# Redesigning a nanobody against a streptococcal NAD(P)-binding protein

The starting design is a 120-residue nanobody with no well-defined predicted position on its target, an NAD(P)-binding domain-containing protein from Streptococcus. Every structure and effect on binding described here is computed by structure prediction, and none is measured.

Target sequence: MKIKRLIFISSVGSLNEVTQPFSRIALAAFKKLNPGYIEMHQRLVKVIESSDFDYTIIRPGSLINADKIAYSITHRDEPFKGLFVSRKSVADFVVNIIKSPNSYIQENIGLAE

Starting nanobody: EVQLVESGGGLVQAGGSLRLSCAASGFTFPIKRTYWYRQAPGKEREWVAAITSRGITNYADSVKGRFTISRDNSKNTVYLQMNSLKPEDTAVYYCNVTTVSFDGSVTSYWGQGTQVTVSS

Residues are numbered sequentially along each chain, not by an antibody convention. Substitutions are always in the binder, and each mutant is built on and compared with the incumbent, the best design so far.

## K32->L

The K32->L mutant has about the same predicted affinity as the starting design, which remains the incumbent. Neither lysine nor leucine at this CDR1 position gives a reliable pose, so there are no contacts to compare.

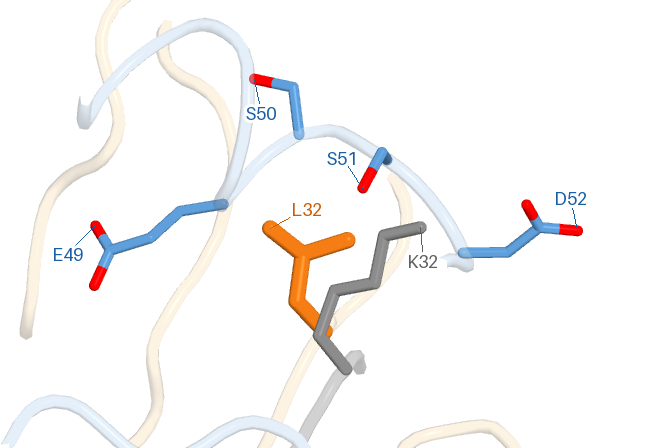
K32->L near target E49, S50, S51 and D52, with the old side chain gray, the new one orange and target residues blue. Each close-up shows one of several predicted models, with close polar atoms joined by dashes; the text counts only contacts that most of the models share.

## S108->R

S108->R gives a better predicted binder and is carried forward. A pose now emerges, in which this CDR3 arginine forms a salt bridge with target D77 and lies against target R76. The long side chain reaches an acid, which plausibly outweighs the nearby like charge.

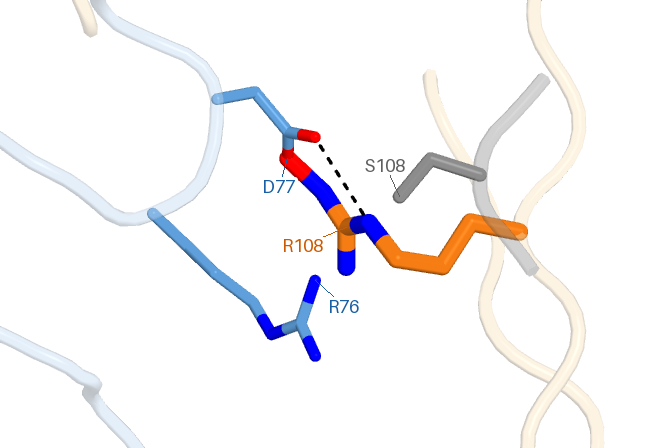
S108->R with target R76 and D77.

## T98->K

With T98->K included, the binder is expected to fall far short of the incumbent. The CDR3 threonine has no consistent target contact, yet lysine leaves the pose uncertain. The longer, charged side chain may conflict with its current neighbours.

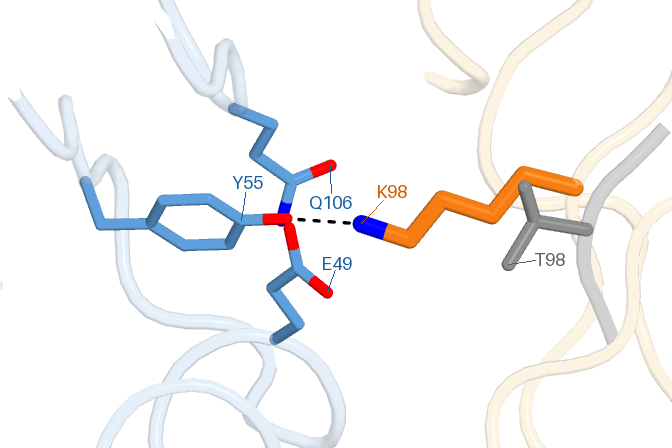
T98->K with target E49, Y55 and Q106.

## V106->H

The V106->H mutant has far lower predicted affinity. The CDR3 valine rests against E49 and S50 on a target helix, and with histidine no dependable pose remains. A bulkier, polar ring probably fits this spot poorly.

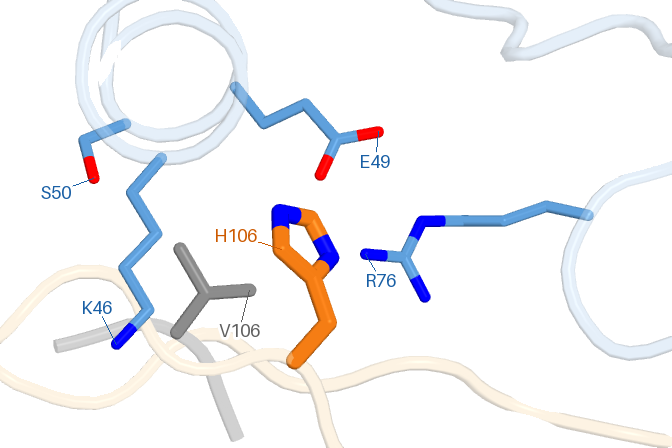
V106->H with target K46, E49, S50 and R76.

## R33->K

R33->K makes a worse predicted binder. The CDR1 arginine hydrogen-bonds to target Y55 and the E49 backbone, and packs against Q106. Lysine keeps the charge, but the pose becomes unreliable, suggesting that this arrangement needs arginine's reach and multiple hydrogen-bond donors.

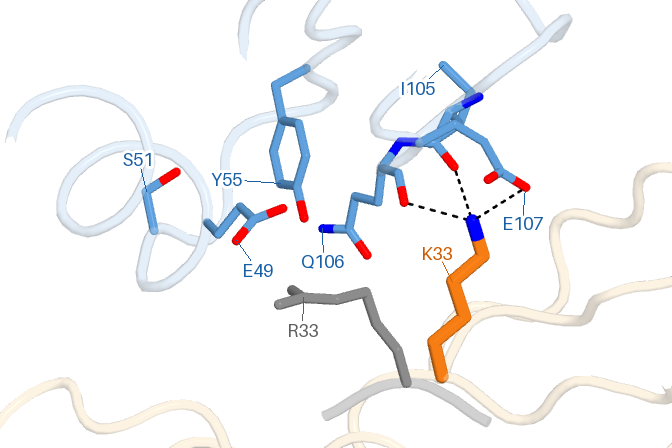
R33->K with target E49, Y55 and Q106.

## R33->S, T52->R, S53->R and V100->L

Carrying R33->S, T52->R, S53->R and V100->L, the binder is expected to do far worse, and it has no settled pose. In the incumbent, R33 supplies its hydrogen bonds, T52 of CDR2 lies against target I105 and Q106, S53 grazes Q106, and V100 of CDR3 meets target S50. Losing R33 is a plausible cause, but the four effects cannot be separated.

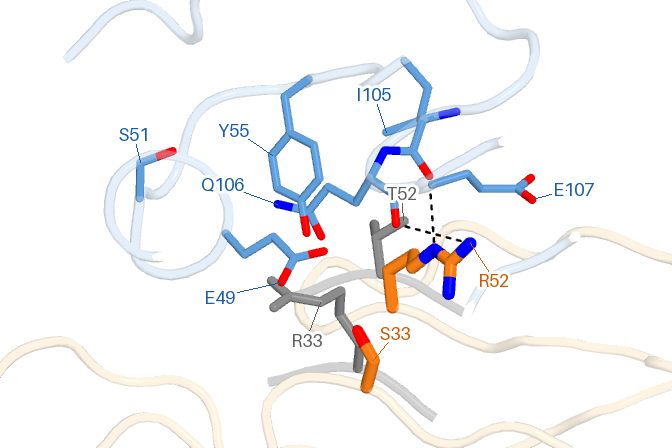
T52->R and R33->S with target E49, Y55, I105 and Q106.

## S53->K

The S53->K mutant has higher predicted affinity and becomes the incumbent. Serine only brushes target Q106, and lysine holds no lasting contact, although binder R33 gains packing against target Y55. The local contacts do not explain the improvement.

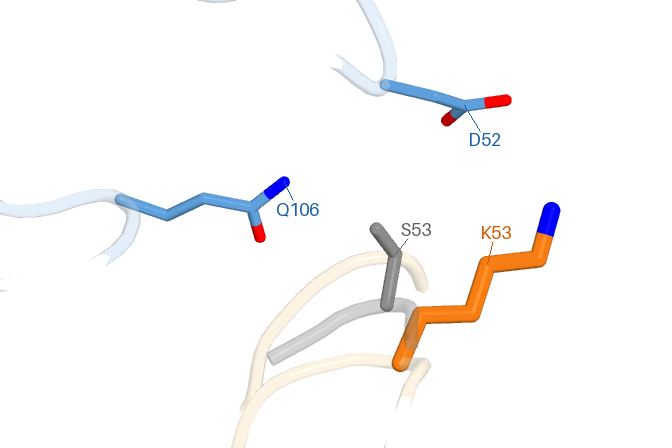
S53->K with target D52 and Q106.

## R33->K, T57->I, T98->K and S105->D

R33->K, T57->I, T98->K and S105->D together give a better predicted binder, and all four are kept. The pose shifts. Where R33 hydrogen-bonded to target E49, Y55 and Q106, K33 bonds to the I105 backbone and forms a salt bridge with E107.

The other three positions previously had no regular contact. K98 now hydrogen-bonds to target Y55 and to both the side chain and backbone of Q106. D105 in CDR3 pairs with target K46, and I57 in CDR2 lightly touches target N102.

Elsewhere, binder K32 gains a hydrogen bond to the target S50 backbone, and binder Y35 moves from the Q106 backbone to E107. Binder Y37 and R45 lose their contacts with target D77.

Both lysine substitutions scored worse alone. A reasonable inference is that they cooperate, with K98 taking over partners that R33 vacates, although no single substitution can be credited with the gain.

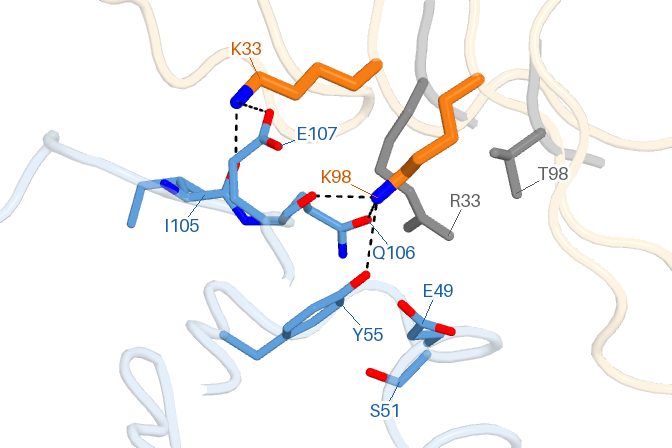
R33->K and T98->K with target Y55, I105, Q106 and E107.

## K33->R

With K33->R restoring arginine, the binder is expected to trail the incumbent by a wide margin. The lysine's bonds to target I105 and E107 give way to an uncertain pose. R33 and K98 have now fared badly together twice, perhaps because they compete for target Y55 and Q106.

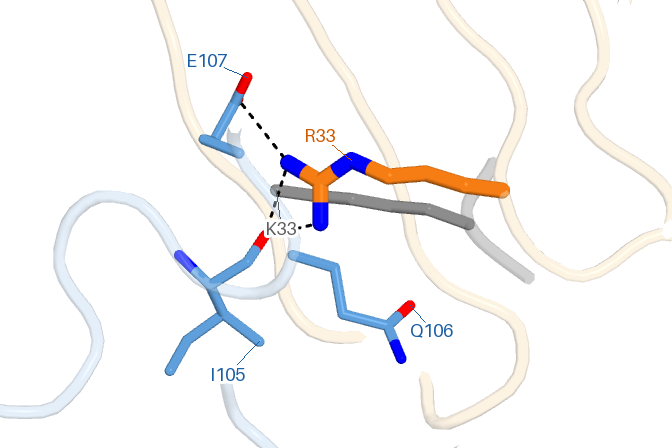
K33->R with target I105, Q106 and E107.

## N58->S

The N58->S mutant has higher predicted affinity and replaces the incumbent. The CDR2 asparagine hydrogen-bonds to the backbone of target N102, which serine only skims. In exchange, the backbone of binder I57 gains a hydrogen bond to N102. The smaller side chain may let the main chain approach more closely.

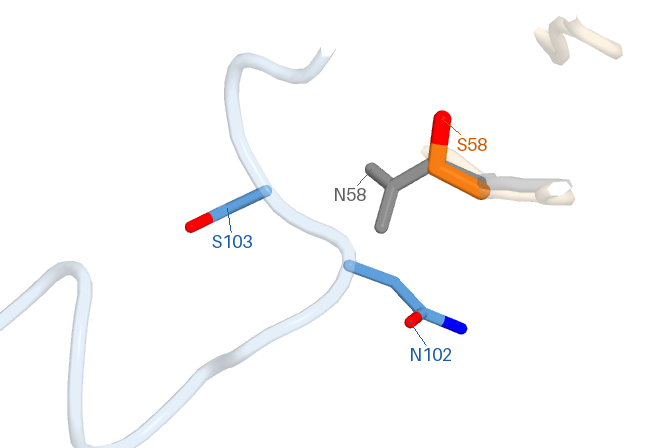
N58->S with target N102 and S103.

## D103->S

D103->S brings no real change in predicted binding and is not kept. Both CDR3 side chains make only glancing contact with target K46, so the charge here seems to contribute little.

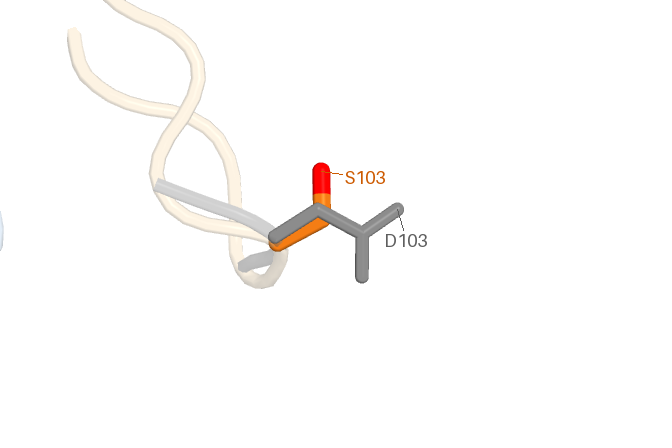
D103->S, with no target residue close enough to be drawn.

## K32->H, K33->G, Y35->V and S101->N

With K32->H, K33->G, Y35->V and S101->N, the binder is expected to underperform the incumbent. K32 bonds to the target S50 backbone and pairs with D52, whereas histidine merely grazes D52 and Q106. G33 and V35 give up their predecessors' contacts, including those to target E107, and N101 in CDR3 loses a faint touch on S50.

The pose moves. Binder Y37 meets target D77 and binder W47 meets H75 and E78, while CDR2 loses packing on target D52 and N102. Stripping CDR1 of its polar contacts is a likely cause, though no substitution is isolated.

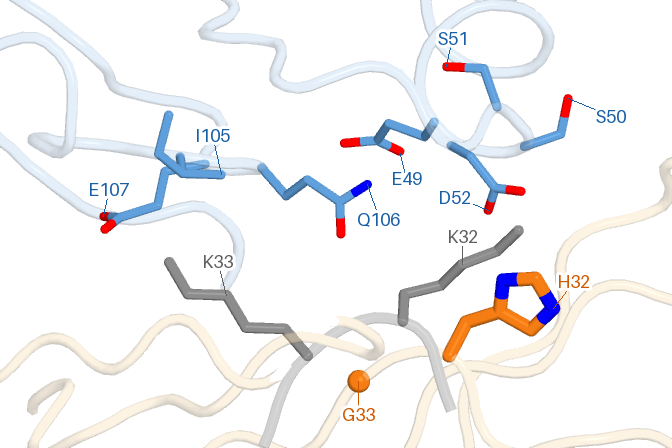
K32->H and K33->G with target S50, D52, I105 and E107.

## G104->N

The G104->N mutant has lower predicted affinity. Glycine in CDR3 sits lightly by target K46 and S50, while asparagine packs against K46. The closer contact does not help, possibly because the loop needs glycine's small size or backbone freedom.

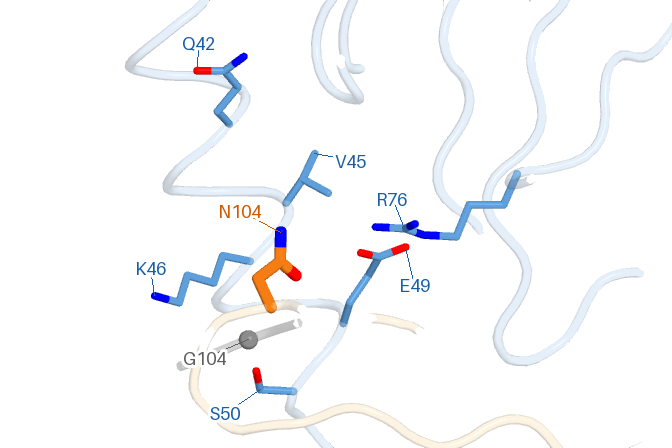
G104->N with target K46 and S50.

## D105->E

D105->E leaves predicted binding about the same, and aspartate stays. The longer glutamate keeps the charge but loses the salt bridge to target K46, which suggests that this bridge is dispensable.

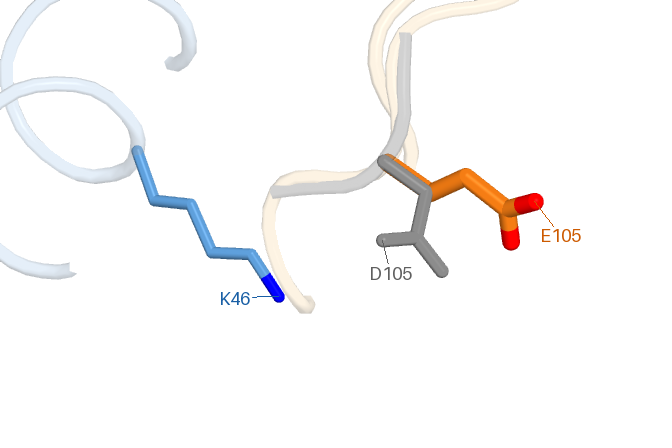
D105->E with target K46.

## Y35->D

With Y35->D included, the binder is expected to fall far below the incumbent. The CDR1 tyrosine both hydrogen-bonds to and packs against target E107. Aspartate loses these contacts and puts one negative charge beside another, which probably outweighs new packing between binder S58 and target N102.

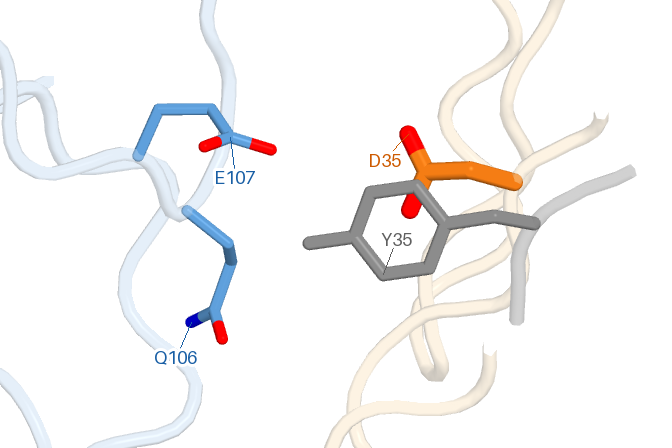
Y35->D with target Q106 and E107.

## S101->G

The S101->G mutant roughly matches the incumbent in predicted affinity and is not adopted. Only a marginal contact with target S50 disappears, so the serine side chain appears to matter little.

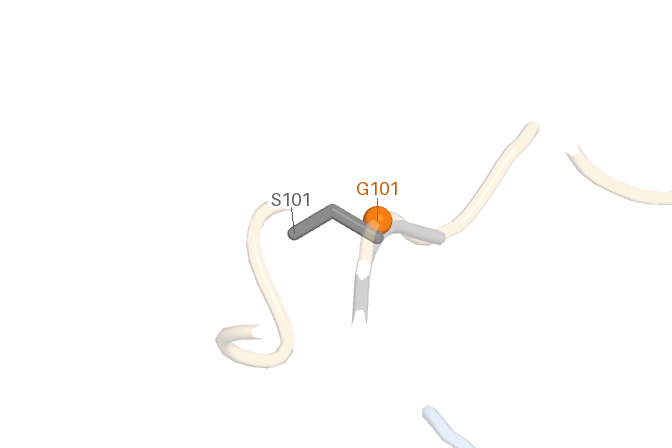
S101->G, with no target residue close enough to be drawn.

## The resulting design

The best design is the N58->S mutant, which also carries R33->K, S53->K, T57->I, T98->K, S105->D and S108->R. It is predicted to bind far better than the starting nanobody, with moderate confidence in the interface.

Final nanobody: EVQLVESGGGLVQAGGSLRLSCAASGFTFPIKKTYWYRQAPGKEREWVAAITKRGIISYADSVKGRFTISRDNSKNTVYLQMNSLKPEDTAVYYCNVKTVSFDGDVTRYWGQGTQVTVSS

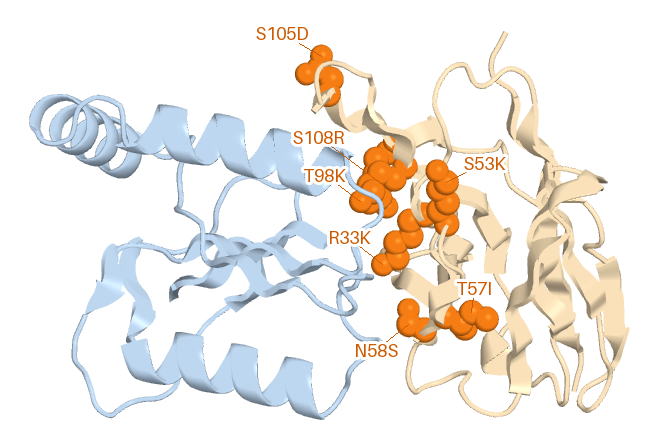
The whole final complex, with the target pale blue, the binder pale orange and side chains that differ from the start as orange spheres.

## What this target wants

The predictions favor positive charges facing the target's acids. Binder K32 and K53 pair with target D52, R54 with D54, and K33 with E107, which also takes a hydrogen bond and packing from binder Y35. Lysine at 98 bonds to target Y55 and Q106, and is favored with lysine, not arginine, at 33.

Compact side chains supply much of the packing. Binder V100 meets target E49 and S50, V106 meets E49 and R76, and T52 and I56 meet I105. Serine at 58 accompanies a backbone hydrogen bond from I57 to target N102, and glycine is preferred at 104. Positions 101, 103 and 105 tolerate the changes tried. R108 helps early but has no evident contact in the final pose.

The predictions disfavor an acid at 35, histidine at 106, asparagine at 104, and removing CDR1's polar contacts together. They also show that a substitution's value depends on its neighbours, so positions 33 and 98 are best chosen as a pair.